Designing a minibinder against Aeropyrum pernix elongation factor 1-beta

The target is elongation factor 1-beta from Aeropyrum pernix: MARVAVVVKVYPDDVSIDPKTLAERIKSKLPSGYEVLAEGEEPIAFGLKALKLVIAMNEDTEGGTEEVEQLLKNIEGVQEVEVENVSRMQ

The starting design is a 79-residue minibinder: GKESNLFILEDENGNKYIFNIKKIDEESAEIELFIKDKDGNNKFYEFDSKKELADFIIKELSKASKSVIKKVFKILEKQ

All structures and binding outcomes described here are computed predictions, not measurements.

What does L6I/N20S do to the starting design, the first parent, whose L6 rests on target A5 and whose N20 hydrogen-bonds to target N85? The mutant is predicted to bind more weakly and is dropped. I6 adds contacts with target N85 and S87, and S20 keeps the bond to N85, while binder K22 loses a salt bridge to target E84. This mutant cannot show which replacement is responsible.

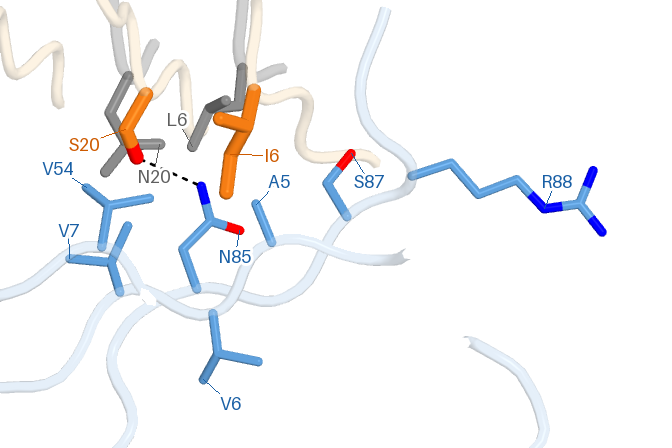
L6I/N20S near target A5, N85 and S87, with old side chains in gray, new ones in orange and target residues in blue. Here and below, any dashes link polar atoms that lie close in one sampled model; the text follows the consensus of the predictions, so the two can differ.

How does E32D fare, shortening a binder strand residue that forms a salt bridge with target K52 but lies near the acidic E42 and E84? It is computed to be favorable, and the mutant becomes the parent. D32 keeps the bridge and stays near E84 but is no longer close to E42. The shorter side chain probably preserves the attraction with less repulsion.

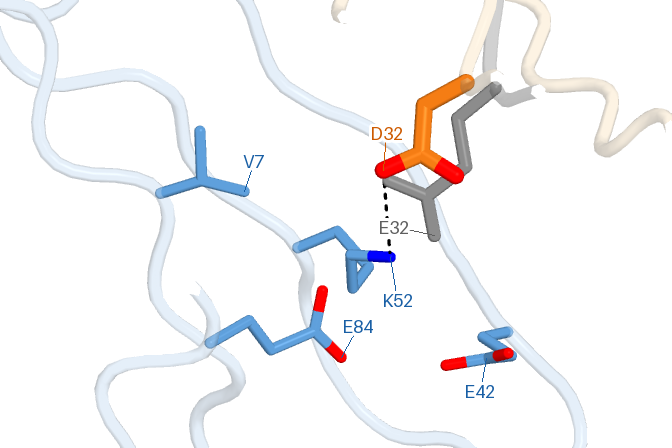
E32D beside target E42, K52 and E84.

What follows from N5D/D32E, which charges a binder loop residue hydrogen-bonded to target Q90 and lengthens the acid paired with target K52? The pair is expected to hurt and is not kept. D5 gains a salt bridge to target R88, but E32 again approaches target E42. That renewed repulsion is a plausible cause, though D5 may contribute.

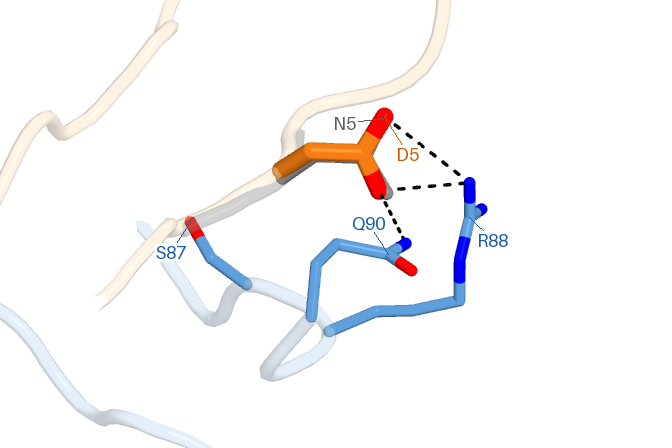
N5D near target S87, R88 and Q90.

What about N5K/N20S, where the parent's N5 hydrogen-bonds to target Q90 and its N20 to target N85 and S87? Predicted binding is much weaker, so the parent stays. K5 touches Q90 without the hydrogen bond, S20 bonds only to N85, and binder K22 loses its bridge to target E84. The thinner polar network may explain the loss, but neither replacement can be singled out.

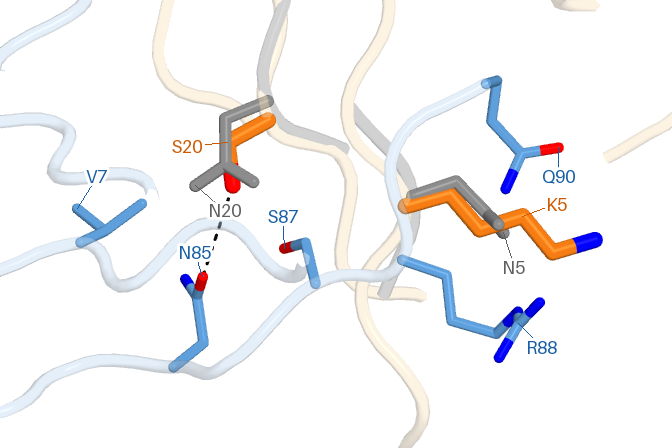
N5K/N20S with target N85, S87 and Q90.

Binder E46, on the fourth strand, lies near the like-charged target E42, so what does E46M do? It is predicted to be harmless but no better, and is not adopted. M46 settles against E42 and the binder shifts, bringing its L6 onto target V7 and N85 while its S4 leaves target S87 and R88. These gains and losses may cancel.

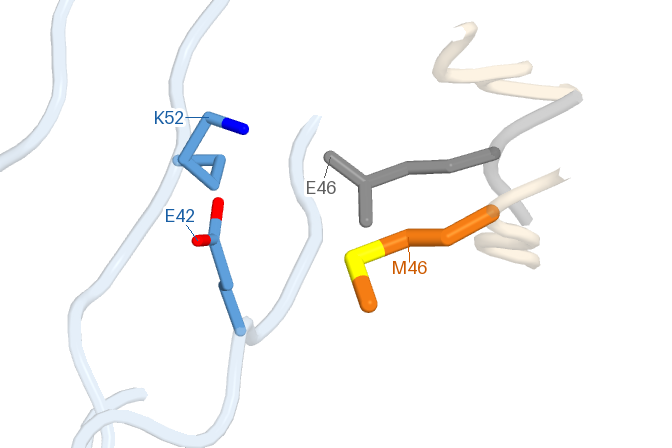
E46M beside target E42 and K52.

What happens when N5G removes the binder side chain that touches and hydrogen-bonds to target Q90? The replacement is computed to be strongly unfavorable and is discarded. G5 makes a backbone hydrogen bond to target N85, while neighboring binder S4 loses its backbone pairing with target R88. Glycine may leave this loop too flexible.

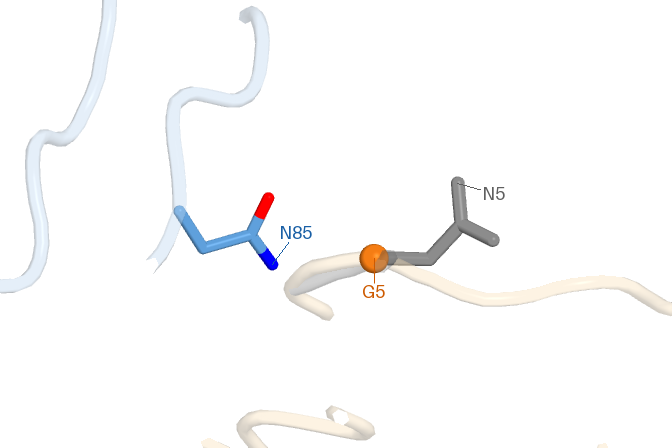
N5G near target N85, with the old binder laid onto the new pose.

How does the charge reversal K22E fare, given that binder K22 bridges to target E84, touches N85 and sits near K52? Predicted binding is essentially unchanged, and K22 stays. E22 only grazes N85. Losing the attraction to E84 may be offset by relief of the repulsion from K52, or the salt bridge may simply contribute little.

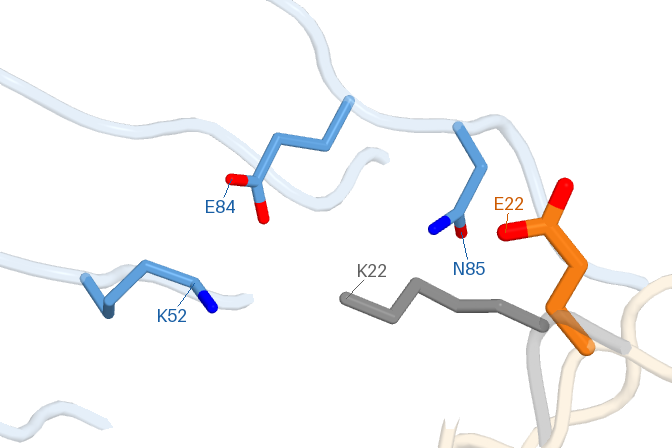
K22E among target K52, E84 and N85.

What does S4T do in the binder loop, where serine rests on target S87 and pairs with the backbone of R88? It is predicted to be harmful and is left behind. T4 keeps the pairing and adds hydrogen bonds to target N85, S87 and the backbone of V86, so the contacts do not explain the result.

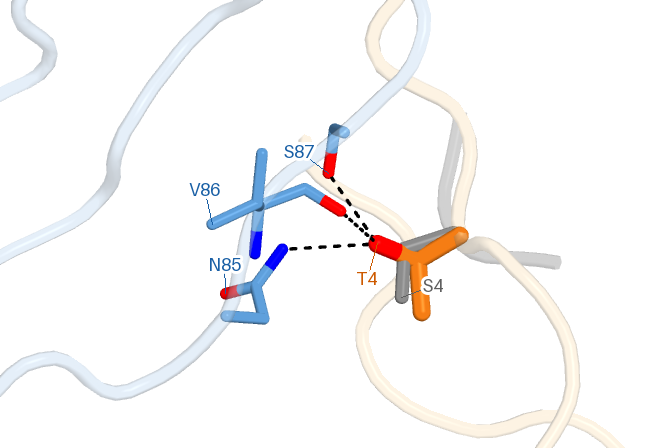
S4T beside target N85, V86 and S87.

Binder N42 lies against target E39, so what comes of N42S? This mutant is predicted to bind more weakly, and N42 is retained. S42 hydrogen-bonds to E39 but no longer packs against it. The larger asparagine's fit may be worth more than a hydrogen bond that must compete with water.

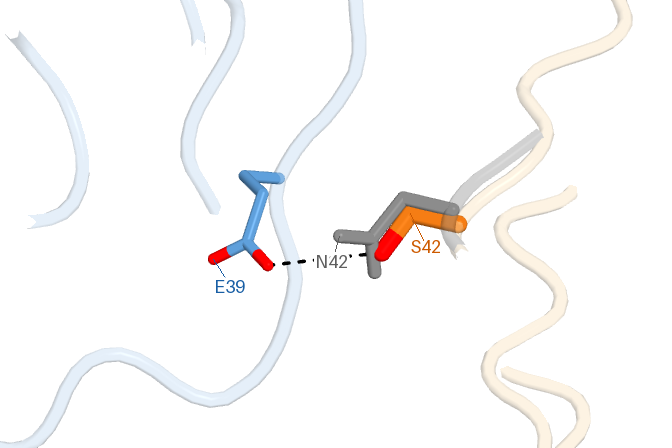
N42S next to target E39.

Does K2P/K36R matter, when neither binder residue has a lasting contact with the target? The pair is computed to be slightly favorable, and both replacements enter the parent. P2 still has no stable contact, R36 sits near the like-charged target K27, and binder K22 moves away from target K52 and E84. Nothing here clearly accounts for the small gain.

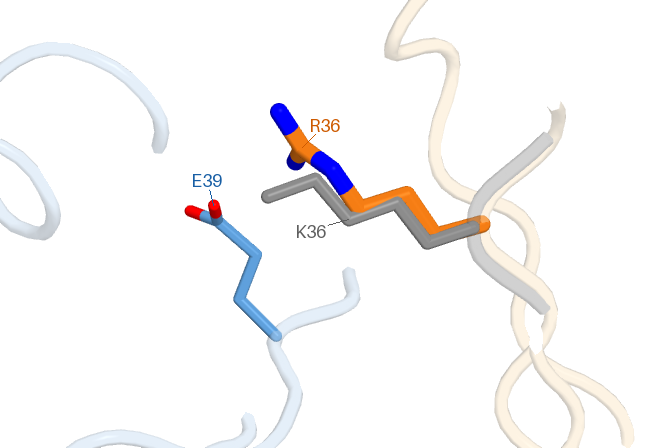
K36R with target E39.

What about E46M/L61S, replacing a binder glutamate that bridges to target K52 near E42, along with a loop leucine that has no lasting target contact? It is expected to help slightly, and both are carried forward. M46 lies against E42, while S61 remains out of contact. The binder shifts: its N5 backbone bonds to target N85, its I8 meets target M89, and its S4 leaves target S87 and R88. Removing an acid near E42 may contribute, but E46M alone was neutral in an earlier parent, so the credit is uncertain.

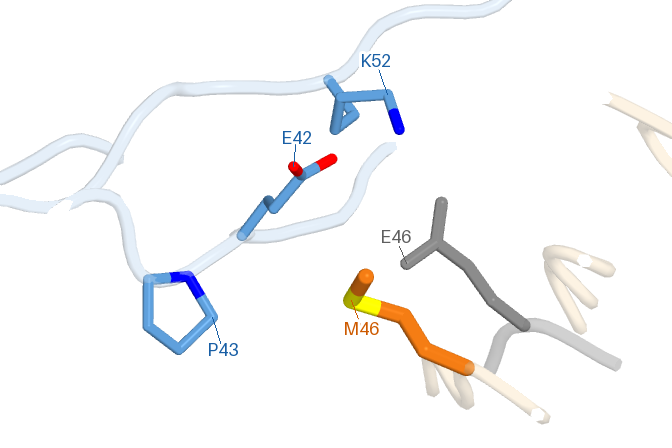
E46M near target E42, P43 and K52.

With binder N5 now bonding to target N85 through its backbone, what does N5K do alone? It is predicted to be harmless, with no gain, and the parent is unchanged. K5 makes the same bond, which probably explains the tolerance, since a backbone contact does not require the asparagine side chain.

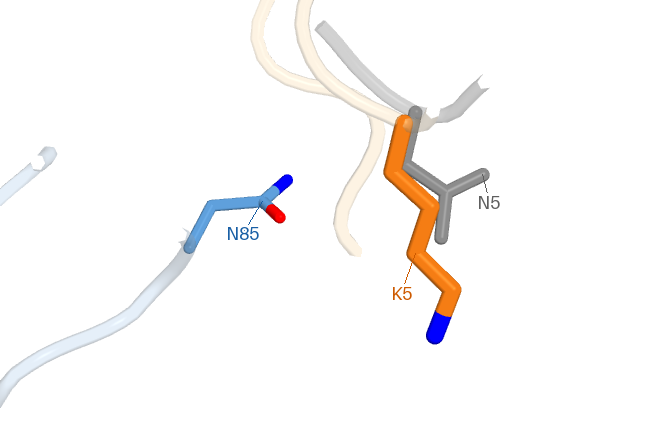
N5K beside target N85.

What is the effect of I8F, which enlarges a residue on the binder's first strand that touches target M89? The computed effect is neutral, and I8 stays. F8 reaches target A5 as well as M89, but binder I18 loses target L37 and binder F34 loses target G40. The ring seems to trade contacts in one place for contacts in another.

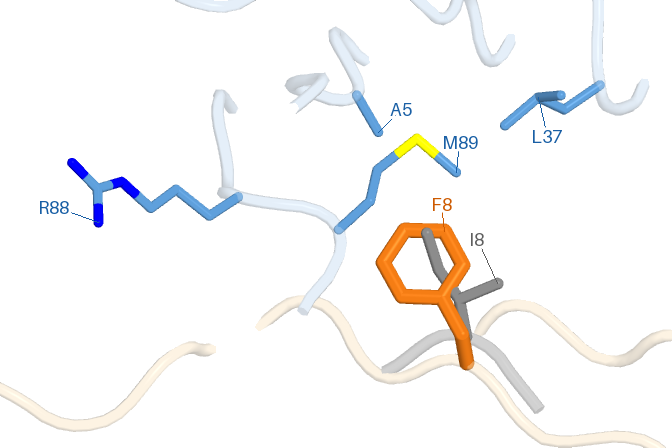
I8F with target A5, L37 and M89.

How does L6I/N20S fare in this parent, where L6 touches target A5, V7 and S87, and N20 touches target V7 and hydrogen-bonds to E84 and N85? It is computed to be unfavorable and is dropped. I6 extends its contacts to target N85 and V86, but S20 keeps only the bond to N85. Serine may be too short to span the site that asparagine occupies.

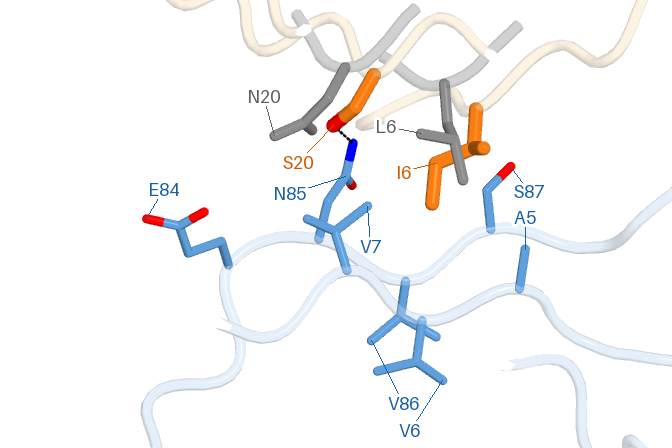
L6I/N20S near target A5, V7, E84, N85 and S87.

And L6I alone, replacing the binder leucine that lies on target A5, V7 and S87? This mutant is predicted to bind more tightly and becomes the parent. I6 keeps those contacts and adds target N85 and V86, and the backbone of binder I21 bonds to N85. Isoleucine branches close to the backbone and suits strands, which may help it fit here. The comparison also points to N20S as the harmful part of the preceding mutant.

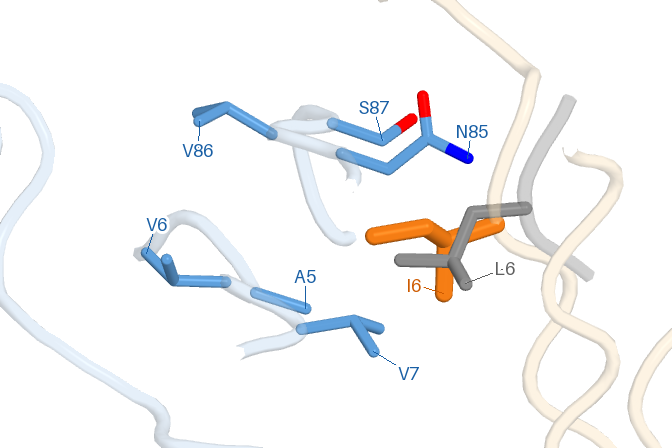
L6I against target A5, V7, N85, V86 and S87.

What does N20S/V68I do, changing the binder asparagine that meets target V7, E84 and N85 together with a helix valine that has no stable target contact? The pair is expected to hurt, and neither is kept. S20 again bonds only to N85, binder I6 loses V7, and I68 stays out of contact. N20S is the likelier cause, in line with the other mutants that carry it.

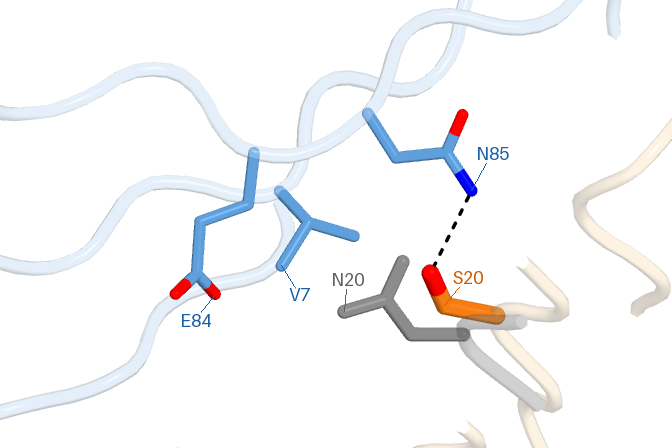
N20S beside target V7, E84 and N85.

Now that binder N5 rests against target N85, does N5K make a difference? Predicted binding is about the same, so N5 remains. K5 only brushes target N85 and S87, while binder S4 gains a hydrogen bond to N85. In this arrangement the asparagine side chain appears to contribute little.

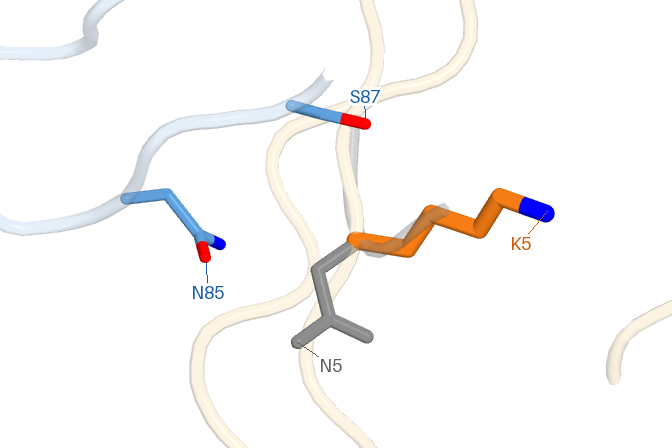
N5K near target N85 and S87.

What comes of N20F/M46Y, putting rings where binder N20 meets target V7, E84 and N85 and binder M46 lies on target E42? The mutant is predicted to bind far more weakly and is rejected. F20 touches target A5, V7, V54, N85 and S87 but loses the hydrogen bonds, and Y46 scarcely reaches E42. Binder I6 also loses A5, V7 and N85. F20 may crowd out I6 and leave polar groups unpaired, though its effect cannot be separated from that of Y46.

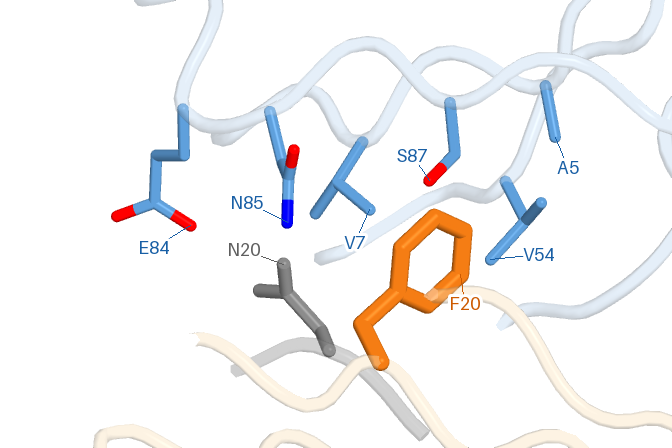
N20F among target A5, V7, V54, E84, N85 and S87.

The best design overall carries K2P/L6I/E32D/K36R/E46M/L61S. It is predicted to bind far more tightly than the starting design, and its interface is modelled with confidence.

Its sequence is: GPESNIFILEDENGNKYIFNIKKIDEESAEIDLFIRDKDGNNKFYMFDSKKELADFIIKESSKASKSVIKKVFKILEKQ

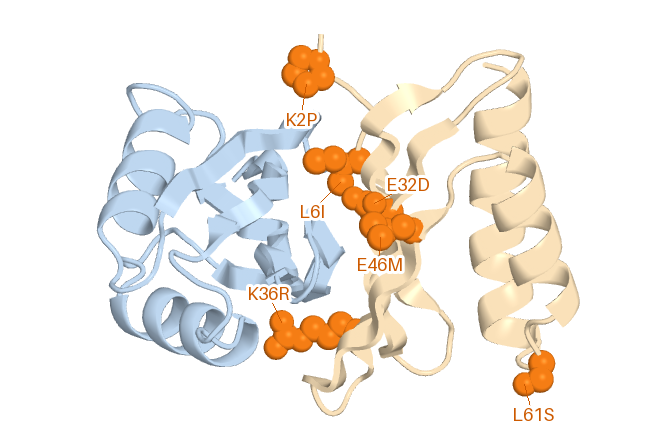
The final complex, with the target in pale blue, the binder in pale orange and side chains that differ from the start as orange spheres.

What, then, does this target want from a binder? The predictions favor binder strands that lay nonpolar side chains across the target's strands. Isoleucine is preferred to leucine at binder position 6, where it covers target A5, V7 and N85 through S87. Binder I8 meets target M89, and a ring there adds no predicted benefit. Binder I18 rests on target L37 and V54, binder F34 on target V7, A38 through G40, K52 and V54, and binder F44 on target G40 through E42. These last three are never replaced, so their importance is inferred from contacts alone.

Around that core, the predictions favor polar side chains of the appropriate length. Asparagine at binder position 20 touches target V7 and bonds to E84 and N85, and asparagine at binder position 42 fits against target E39. Aspartate at binder position 32 pairs with target K52 and does better than glutamate, although the target's E42 and E84 are both nearby in the final model. Support is weaker for binder M46, on target E42, and binder R36, which ends up bonded to the backbone of target V36 and L37, because each arrives with another replacement for only a slight gain.

The predictions argue against serine at binder positions 20 and 42, threonine at 4, glycine at 5, and the aromatic pair N20F/M46Y. They also caution against judging a replacement by its new contacts alone, since several mutants gain a hydrogen bond or salt bridge and are still predicted to bind more weakly.